The target was a winged helix-turn-helix transcriptional regulator from Desulfovibrionaceae. Its site combined a helical face with neighbouring loops and strands.

Target sequence: MPFQVDEYIFDHLAALERMVGRALRSRLDPYDVRPGQIPVLRALQPTRTLSQKELLNTVPVEQPTLANTLRRMSRDGLISSRRRQDDRRTVLYALTEKGLQAHGVASAAQEDLRRVCEHGLTRNDLRYFRKILSQMTQHIEKDLNEPALFLADVVDTPRS

Starting minibinder, 65 residues: MVDREELVREFKEFYDKYLKNSKKVTDEDRERARIFLRIIESSPDEDLELFYNSFKYLERAISDN

Folding the sequences together gives this model.
Amino acid sequence: MPFQVDEYIFDHLAALERMVGRALRSRLDPYDVRPGQIPVLRALQPTRTLSQKELLNTVPVEQPTLANTLRRMSRDGLISSRRRQDDRRTVLYALTEKGLQAHGVASAAQEDLRRVCEHGLTRNDLRYFRKILSQMTQHIEKDLNEPALFLADVVDTPRS
Amino acid sequence: MVDREELVREFKEFYDKYLKNSKKVTDEDRERARIFLRIIESSPDEDLELFYNSFKYLERAISDN
């Protein structure tokens, strides 16, 4: 069969990410919830208290981005902070009542978007898709840690 | 329409089942859960749907673990 222009999977992933982001923003904007807040809202949940270190281990962002997000969320009254009694260098975060409202908005928006995206797809389709994404992520993680290993395998002798 | 008394009952059952005696849950997390319950009990009716959404997200997250 002839080569088709749309066979590069990463163009498809980029397009999907943009469309999901637009659809999510359209659901969140009327309630002044920002997509960048969602990972923090999800990590804290209604019932958790977490440090910035614990949040950094949970949310997929770099430390400066997380620190800025936490600062803005605290300024806007979505989270509260306190110093831990046994280590006053550690700041602990939890959702305020306003933060719980934002969490509820985000939860509803994500569930609705999930239903839209999954329309007509089977549970097996979704399970297999998650498996593929996970495998690709693992391959990229390995490459980022050992990029010369892949080049050596193609060009020259393998490295142990 | 979210019914406050039903939401309170459901959250108390969830608390007793998953949080009250769990070794995976800290005492601070238990206190946060009690604060959330008090917020549900005292909030305006118009906010109950948001807190219901937050509770159902939490319930799925813990039940899947």
């Amino acid at each position: 069969m002839p080569f088709q222009v749309d066979e590069y999977i990463f163009d498809h992933l980029a397009a999907l990410e943009r469309m999901v982001g637009r659809a999510l923003r359209s659901r969140l904007d009327p309630y002044d919830v920002r997509p960048g807040q969602i990972p923090v809202l999800r990590a804290l949940q209604p019932t958790r208290t977490l440090s910035q270190k614990e949040l950094l281990n949970t949310v997929p962002v770099e430390q400066p981005t997380l620190a800025n997000t936490l600062r803005r969320m605290s300024r806007d009254g979505l989270i509260s902070s306190r110093r831990r009694q046994d280590d006053r260098r550690t700041v602990l975060y939890a959702l305020t009542e306003k933060g719980l409202q934002a969490h509820g908005v985000a939860s509803a928006a994500q569930e609705d978007l999930r239903r839209v995206c999954e329309h007509g797809l089977t549970r097996n389709d979704l399970r297999y898709f998650r498996k593929i994404l996970s495998q690709m992520t693992q391959h990229i993680e390995k490459d980022l840690n050992e990029p010369a290993l892949f080049l050596a395998d193609v060009v020259d002798t393998p490295r142990s | 329409m979210v019914d406050r008394e039903e939401l309170v009952r459901e959250f108390k059952e969830f608390y007793d089942k998953y949080l009250k005696n769990s070794k995976k849950v800290t005492d601070e997390d238990r206190e946060r859960a009690r604060i959330f319950l008090r917020i549900i009990e005292s909030s305006p009716d118009e906010d109950l749907e948001l807190f219901y959404n937050s509770f159902k997200y939490l319930e799925r997250a813990i039940s899947d673990n």

The binder's second helix lay against the target's loop around Thr47 and the nearby strands, while its third followed the target helix bearing Leu100, His103 and Gly104. All structures and binding effects described here were computed, and none was measured. Each variant was made from the current lead, the best binder up to that point, and compared with it.

We begin with p.Ala61Val, in the third helix, where alanine grazed target Gln45. Predicted affinity went up, and the mutation was kept. Valine also only grazed Gln45, so its contacts did not explain the gain. Elsewhere, binder Leu50 reached target Gly104.

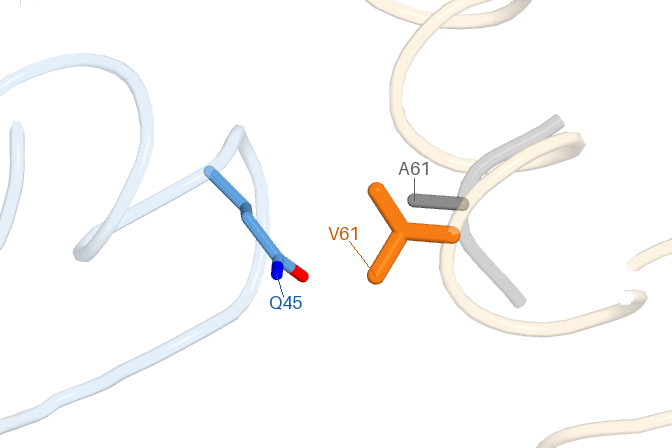
Here is p.Ala61Val beside target Gln45, with the old side chain gray, the new one orange and the target blue. Here and below, any dashes link polar atoms that lie close in one sampled model; only those that persist from model to model count as bonds in the text.

Next came p.Asp29Glu, in the second helix, where aspartate hydrogen-bonded to the backbone of target Thr49. Per the model, it probably enhanced recognition, and it was carried forward. Glutamate lost that bond and merely brushed target Thr47 and Arg48, but binder Glu28 gained a hydrogen bond to Thr49, which may have compensated.

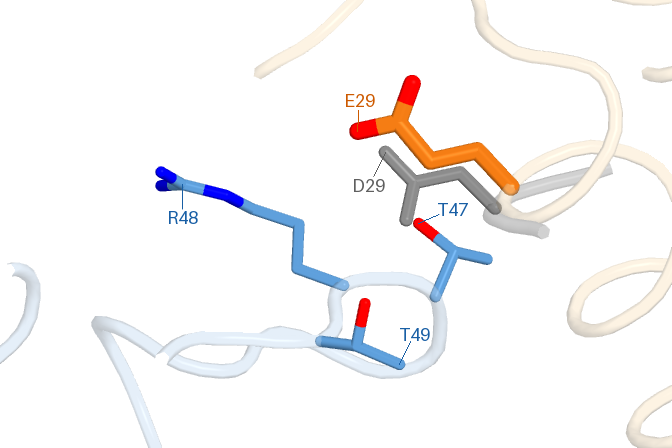
This is p.Asp29Glu with target Thr47, Arg48 and Thr49.

In p.Ala33Pro with p.Tyr57Glu, the original alanine skimmed target Thr47, and the tyrosine rested on target Arg42 and His103. The prediction classed the pair as strongly affinity-reducing. No reliable pose emerged. Proline may have disrupted the second helix, or the aromatic ring may have been missed.

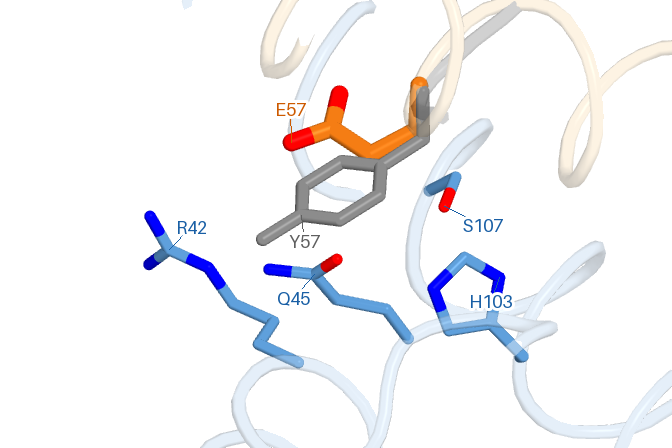
Overlaid on the earlier pose, p.Tyr57Glu appears with target Arg42 and His103.

The mutation p.Ile39Gln replaced a second-helix isoleucine lying against target Glu97. It was predicted to hurt binding badly. Glutamine still met Glu97, but binder Phe51 lost target Leu100 and Gln101, suggesting that isoleucine had supported the surrounding hydrophobic packing.

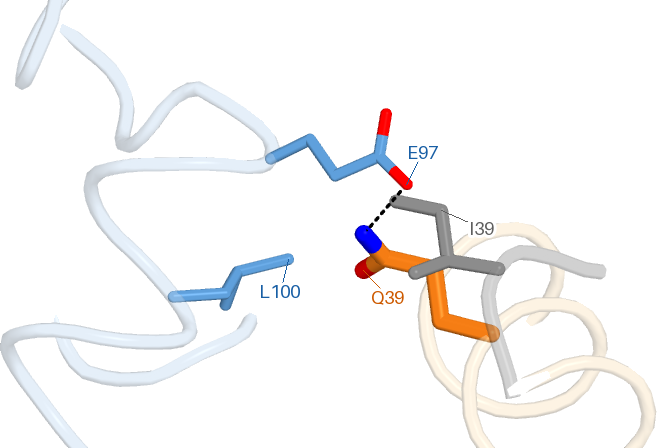
Target Glu97 and Leu100 accompany p.Ile39Gln.

With p.Asn53Val, we move to a third-helix asparagine touching target Gly104 and Ala108. Modelled binding was on par with the current lead, which stayed. Valine added target Ser107, apparently too small a gain to matter.

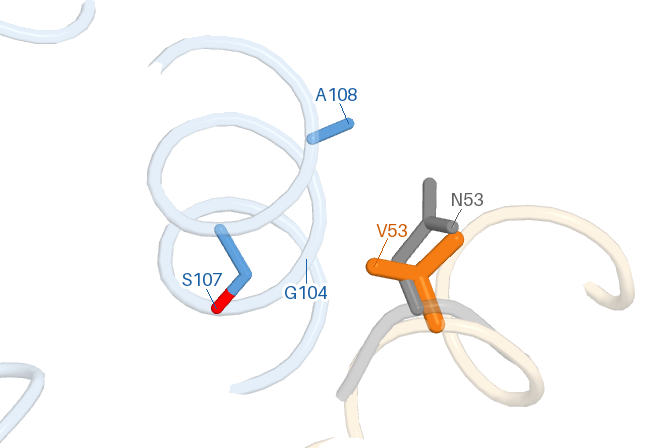
Here p.Asn53Val faces target Gly104, Ser107 and Ala108.

Then p.Glu29Lys was paired with p.Leu58Phe. Glutamate had lightly touched target Thr47 and Arg48, while leucine sat against target Pro46 and Thr47. Set against the current lead, predicted binding was far inferior. The binder could not be placed confidently, perhaps because lysine repelled Arg48 or phenylalanine crowded the loop.

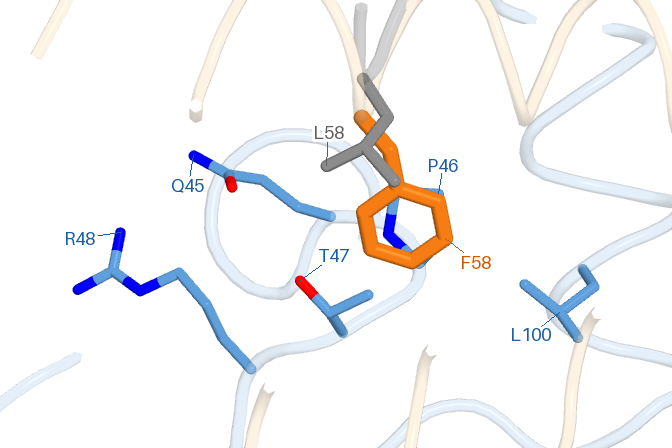
On the earlier pose, p.Leu58Phe is drawn with target Gln45, Pro46 and Thr47.

Another variant combined p.Glu28Asp and p.Arg32Gln. Glutamate had formed a salt bridge with target Arg82 and a hydrogen bond with Thr49. Arginine had touched target Thr47 and Ala94 and hydrogen-bonded to the Leu95 backbone. Computed affinity rose, and both mutations joined the current lead. Aspartate kept the salt bridge, exchanged the Thr49 bond for one to target Gln85, and reached Leu92. Glutamine preserved arginine's contacts and added Thr49. Shorter side chains may have fitted better here, though neither was tested alone.

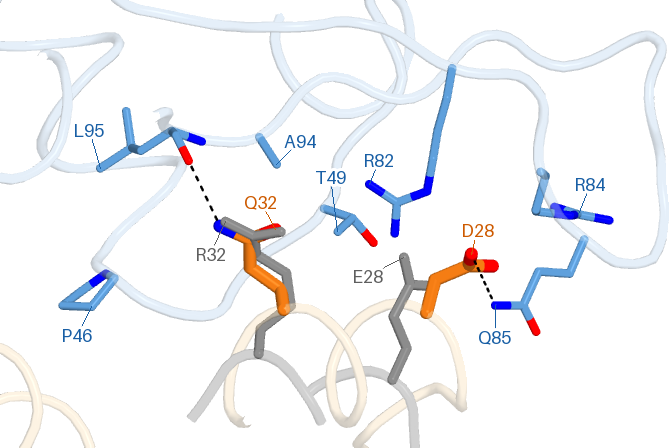
Both p.Glu28Asp and p.Arg32Gln appear among target Thr49, Arg82, Gln85 and Leu95.

Back on the third helix came p.Ser54Tyr with p.Tyr57Gln. Serine had hydrogen-bonded to target His103 and the backbones of Leu100 and Gly104, and tyrosine had contacted target Arg42, Gln45 and His103. The model indicated severely impaired recognition. It offered no dependable pose. A ring at binder position 54 may have been too bulky, and losing one at 57 may also have cost packing.

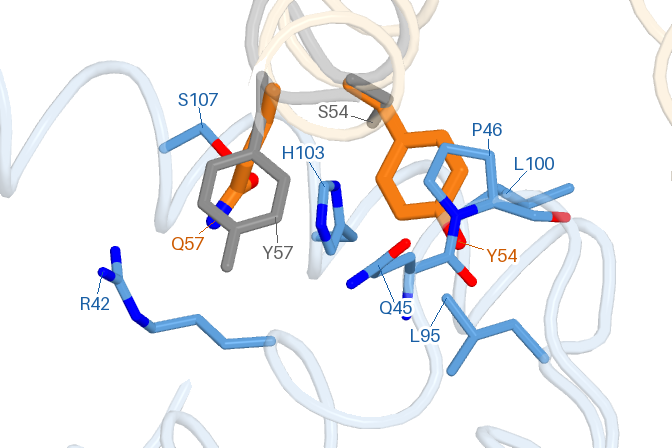
The earlier pose carries p.Ser54Tyr and p.Tyr57Gln near target Arg42, Leu100 and His103.

The pair p.Asn53Tyr and p.Ser54Ala changed that same serine and the asparagine resting on target Gly104. It was computed to be affinity-enhancing, and both mutations were kept. Tyrosine spread across target Gly104, Ser107 and Ala108, while alanine stayed against His103 without serine's hydrogen bonds. A broad ring over small target residues, or alanine's preference for helices, could have outweighed that loss.

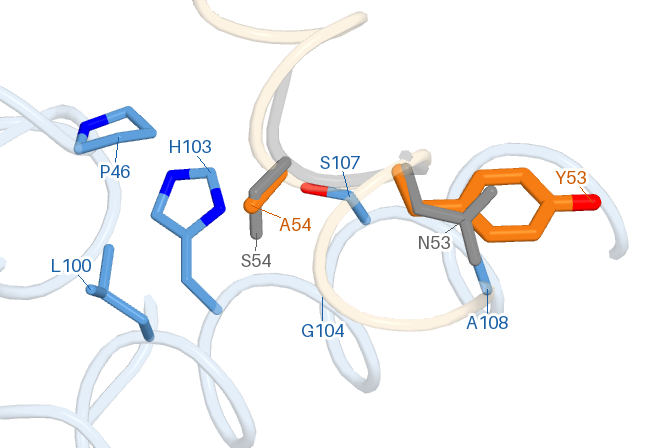
Here are p.Asn53Tyr and p.Ser54Ala with target His103, Gly104, Ser107 and Ala108.

Next, p.Gln32Ala and p.Tyr53Pro replaced that tyrosine and the glutamine contacting target Thr47, Ala94 and Leu95. The change was expected to hurt binding greatly. Alanine retained only Thr47, and proline lost target Ser107. The missing hydrogen bond to Leu95 and proline's strain on the helix were both plausible causes.

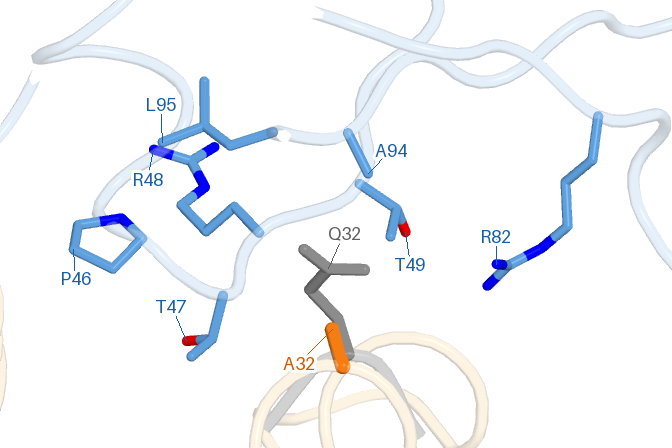
This view shows p.Gln32Ala with target Thr47, Ala94 and Leu95.

In p.Ala33Met with p.Leu58Tyr, both original residues lay against target Thr47, and leucine also met Pro46. The modelled binder was much looser than the current lead. Its placement was uncertain, possibly because this loop left little room for larger side chains.

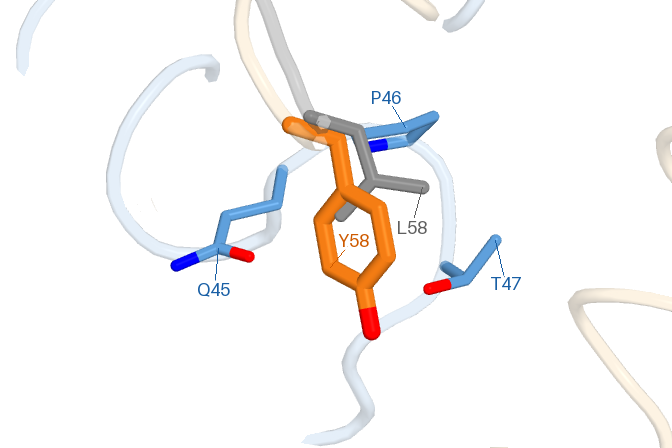
Target Gln45, Pro46 and Thr47 are drawn around p.Leu58Tyr.

The mutation p.Glu29Asp restored a starting residue. By now, glutamate made a salt bridge with target Arg48 and a hydrogen bond to the Thr49 backbone. Predicted binding was indistinguishable from the current lead's, so glutamate stayed. Aspartate lost Arg48 but bonded to both backbone and side chain of Thr49, perhaps an even trade. Glutamate's earlier advantage seemed to depend on its neighbours.

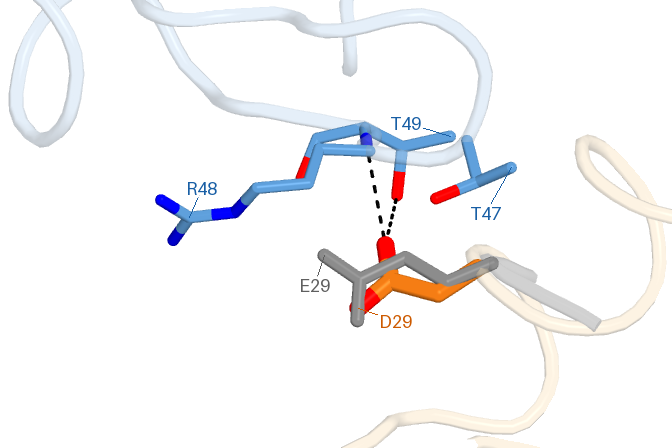
We see p.Glu29Asp beside target Thr47, Arg48 and Thr49.

Then p.Gln32Ala was combined with p.Tyr57Arg. Glutamine had bonded to the backbone of target Leu95, while tyrosine had bonded to target Arg42 and leaned on His103. Predicted affinity fell steeply. No trustworthy pose remained. Alanine could not supply glutamine's hydrogen bond, and the new arginine may have repelled Arg42.

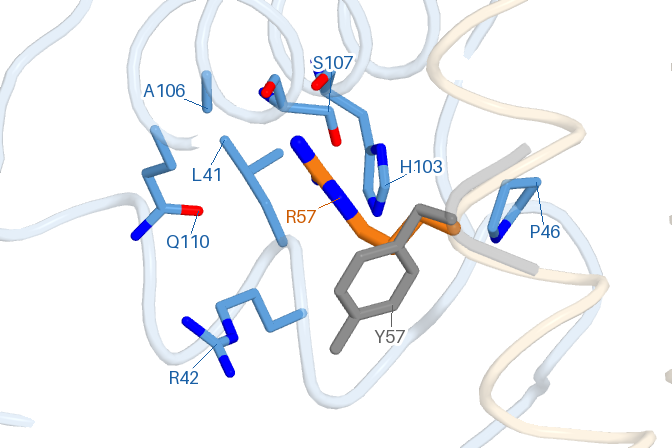
Laid onto the earlier pose, p.Tyr57Arg sits near target Arg42, His103 and Ser107.

The single mutation p.Ala54Gln changed the alanine against target His103. Per the model, recognition was greatly impaired. The binder found no convincing position, which suggested that this spot had room only for a small side chain.

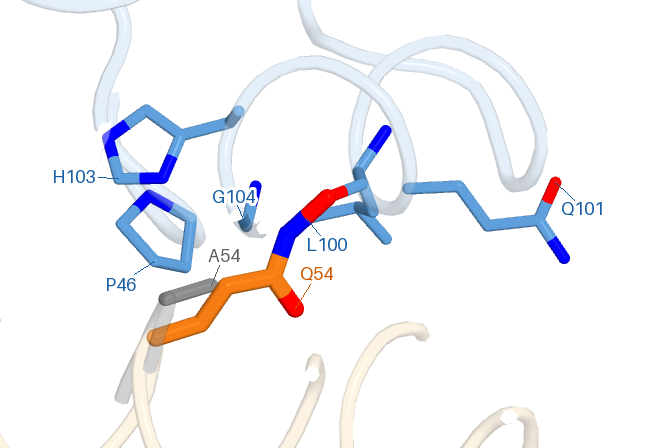
Here p.Ala54Gln appears with target Leu100, His103 and Gly104.

In p.Glu31Ile with p.Leu50Asp, glutamate had skirted target Arg82 and Gln85, while leucine covered target Gln101, Gly104 and Val105. The computed classification was sharply affinity-reducing. No pose was secure. Burying a charge in leucine's place was a plausible cause, although the mutations were not separated.

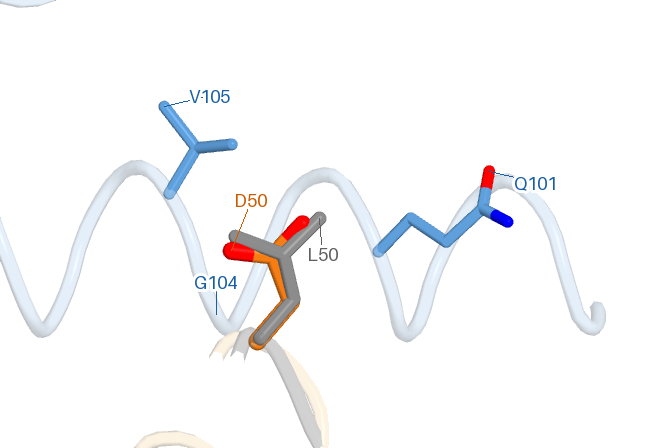
Superimposed on the earlier pose, p.Leu50Asp faces target Gln101, Gly104 and Val105.

The pair p.Phe11Asp and p.Asp27Tyr altered residues in glancing contact with target Thr47 and Gln85, respectively. It was predicted to hurt binding severely. No reliable complex emerged, which such slight contacts did not explain. Charge in place of the first helix's phenylalanine may have destabilized the binder's own fold.

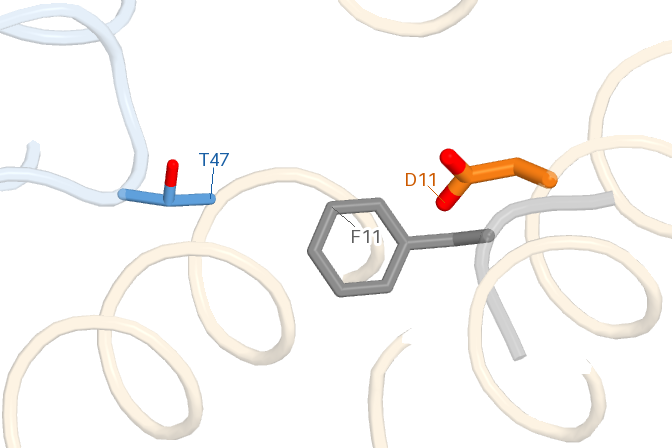
This is p.Phe11Asp beside target Thr47.

The best design overall carried p.Glu28Asp, p.Asp29Glu, p.Arg32Gln, p.Asn53Tyr, p.Ser54Ala and p.Ala61Val. It was predicted to bind far better than the start, with a confidently modelled interface.

Final sequence: MVDREELVREFKEFYDKYLKNSKKVTDDEREQARIFLRIIESSPDEDLELFYYAFKYLERVISDN

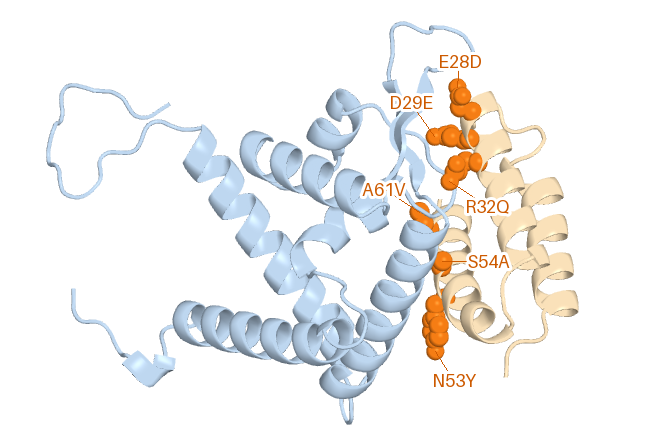
The whole complex shows the target in pale blue and the binder in pale orange, with the changed side chains as orange spheres.

So what did this target want? On the binder's second helix, the predictions favored Asp28 near target Arg82 and Gln85, together with Gln32 bonding to the backbone of target Leu95. Either acidic residue served at position 29. Binder Phe36, never varied, covered target Pro46 and Leu100, and hydrophobic isoleucine was preferred to glutamine at position 39.

On the third helix, they favored a small residue at 54, against target His103, surrounded by larger ones. Binder Leu50, Phe51 and Tyr53 lined the target helix, Tyr57 met target Arg42, and Leu58 and Val61 rested on the target loop.

The predictions argued most directly against bulk at binder position 54 and a polar replacement at 39. With less certainty, because those mutations came in pairs, they also disfavored proline within the helices, larger residues at 33 and 58, alanine at 32, lysine at 29, loss of Tyr57, and charge in place of Phe11 or Leu50.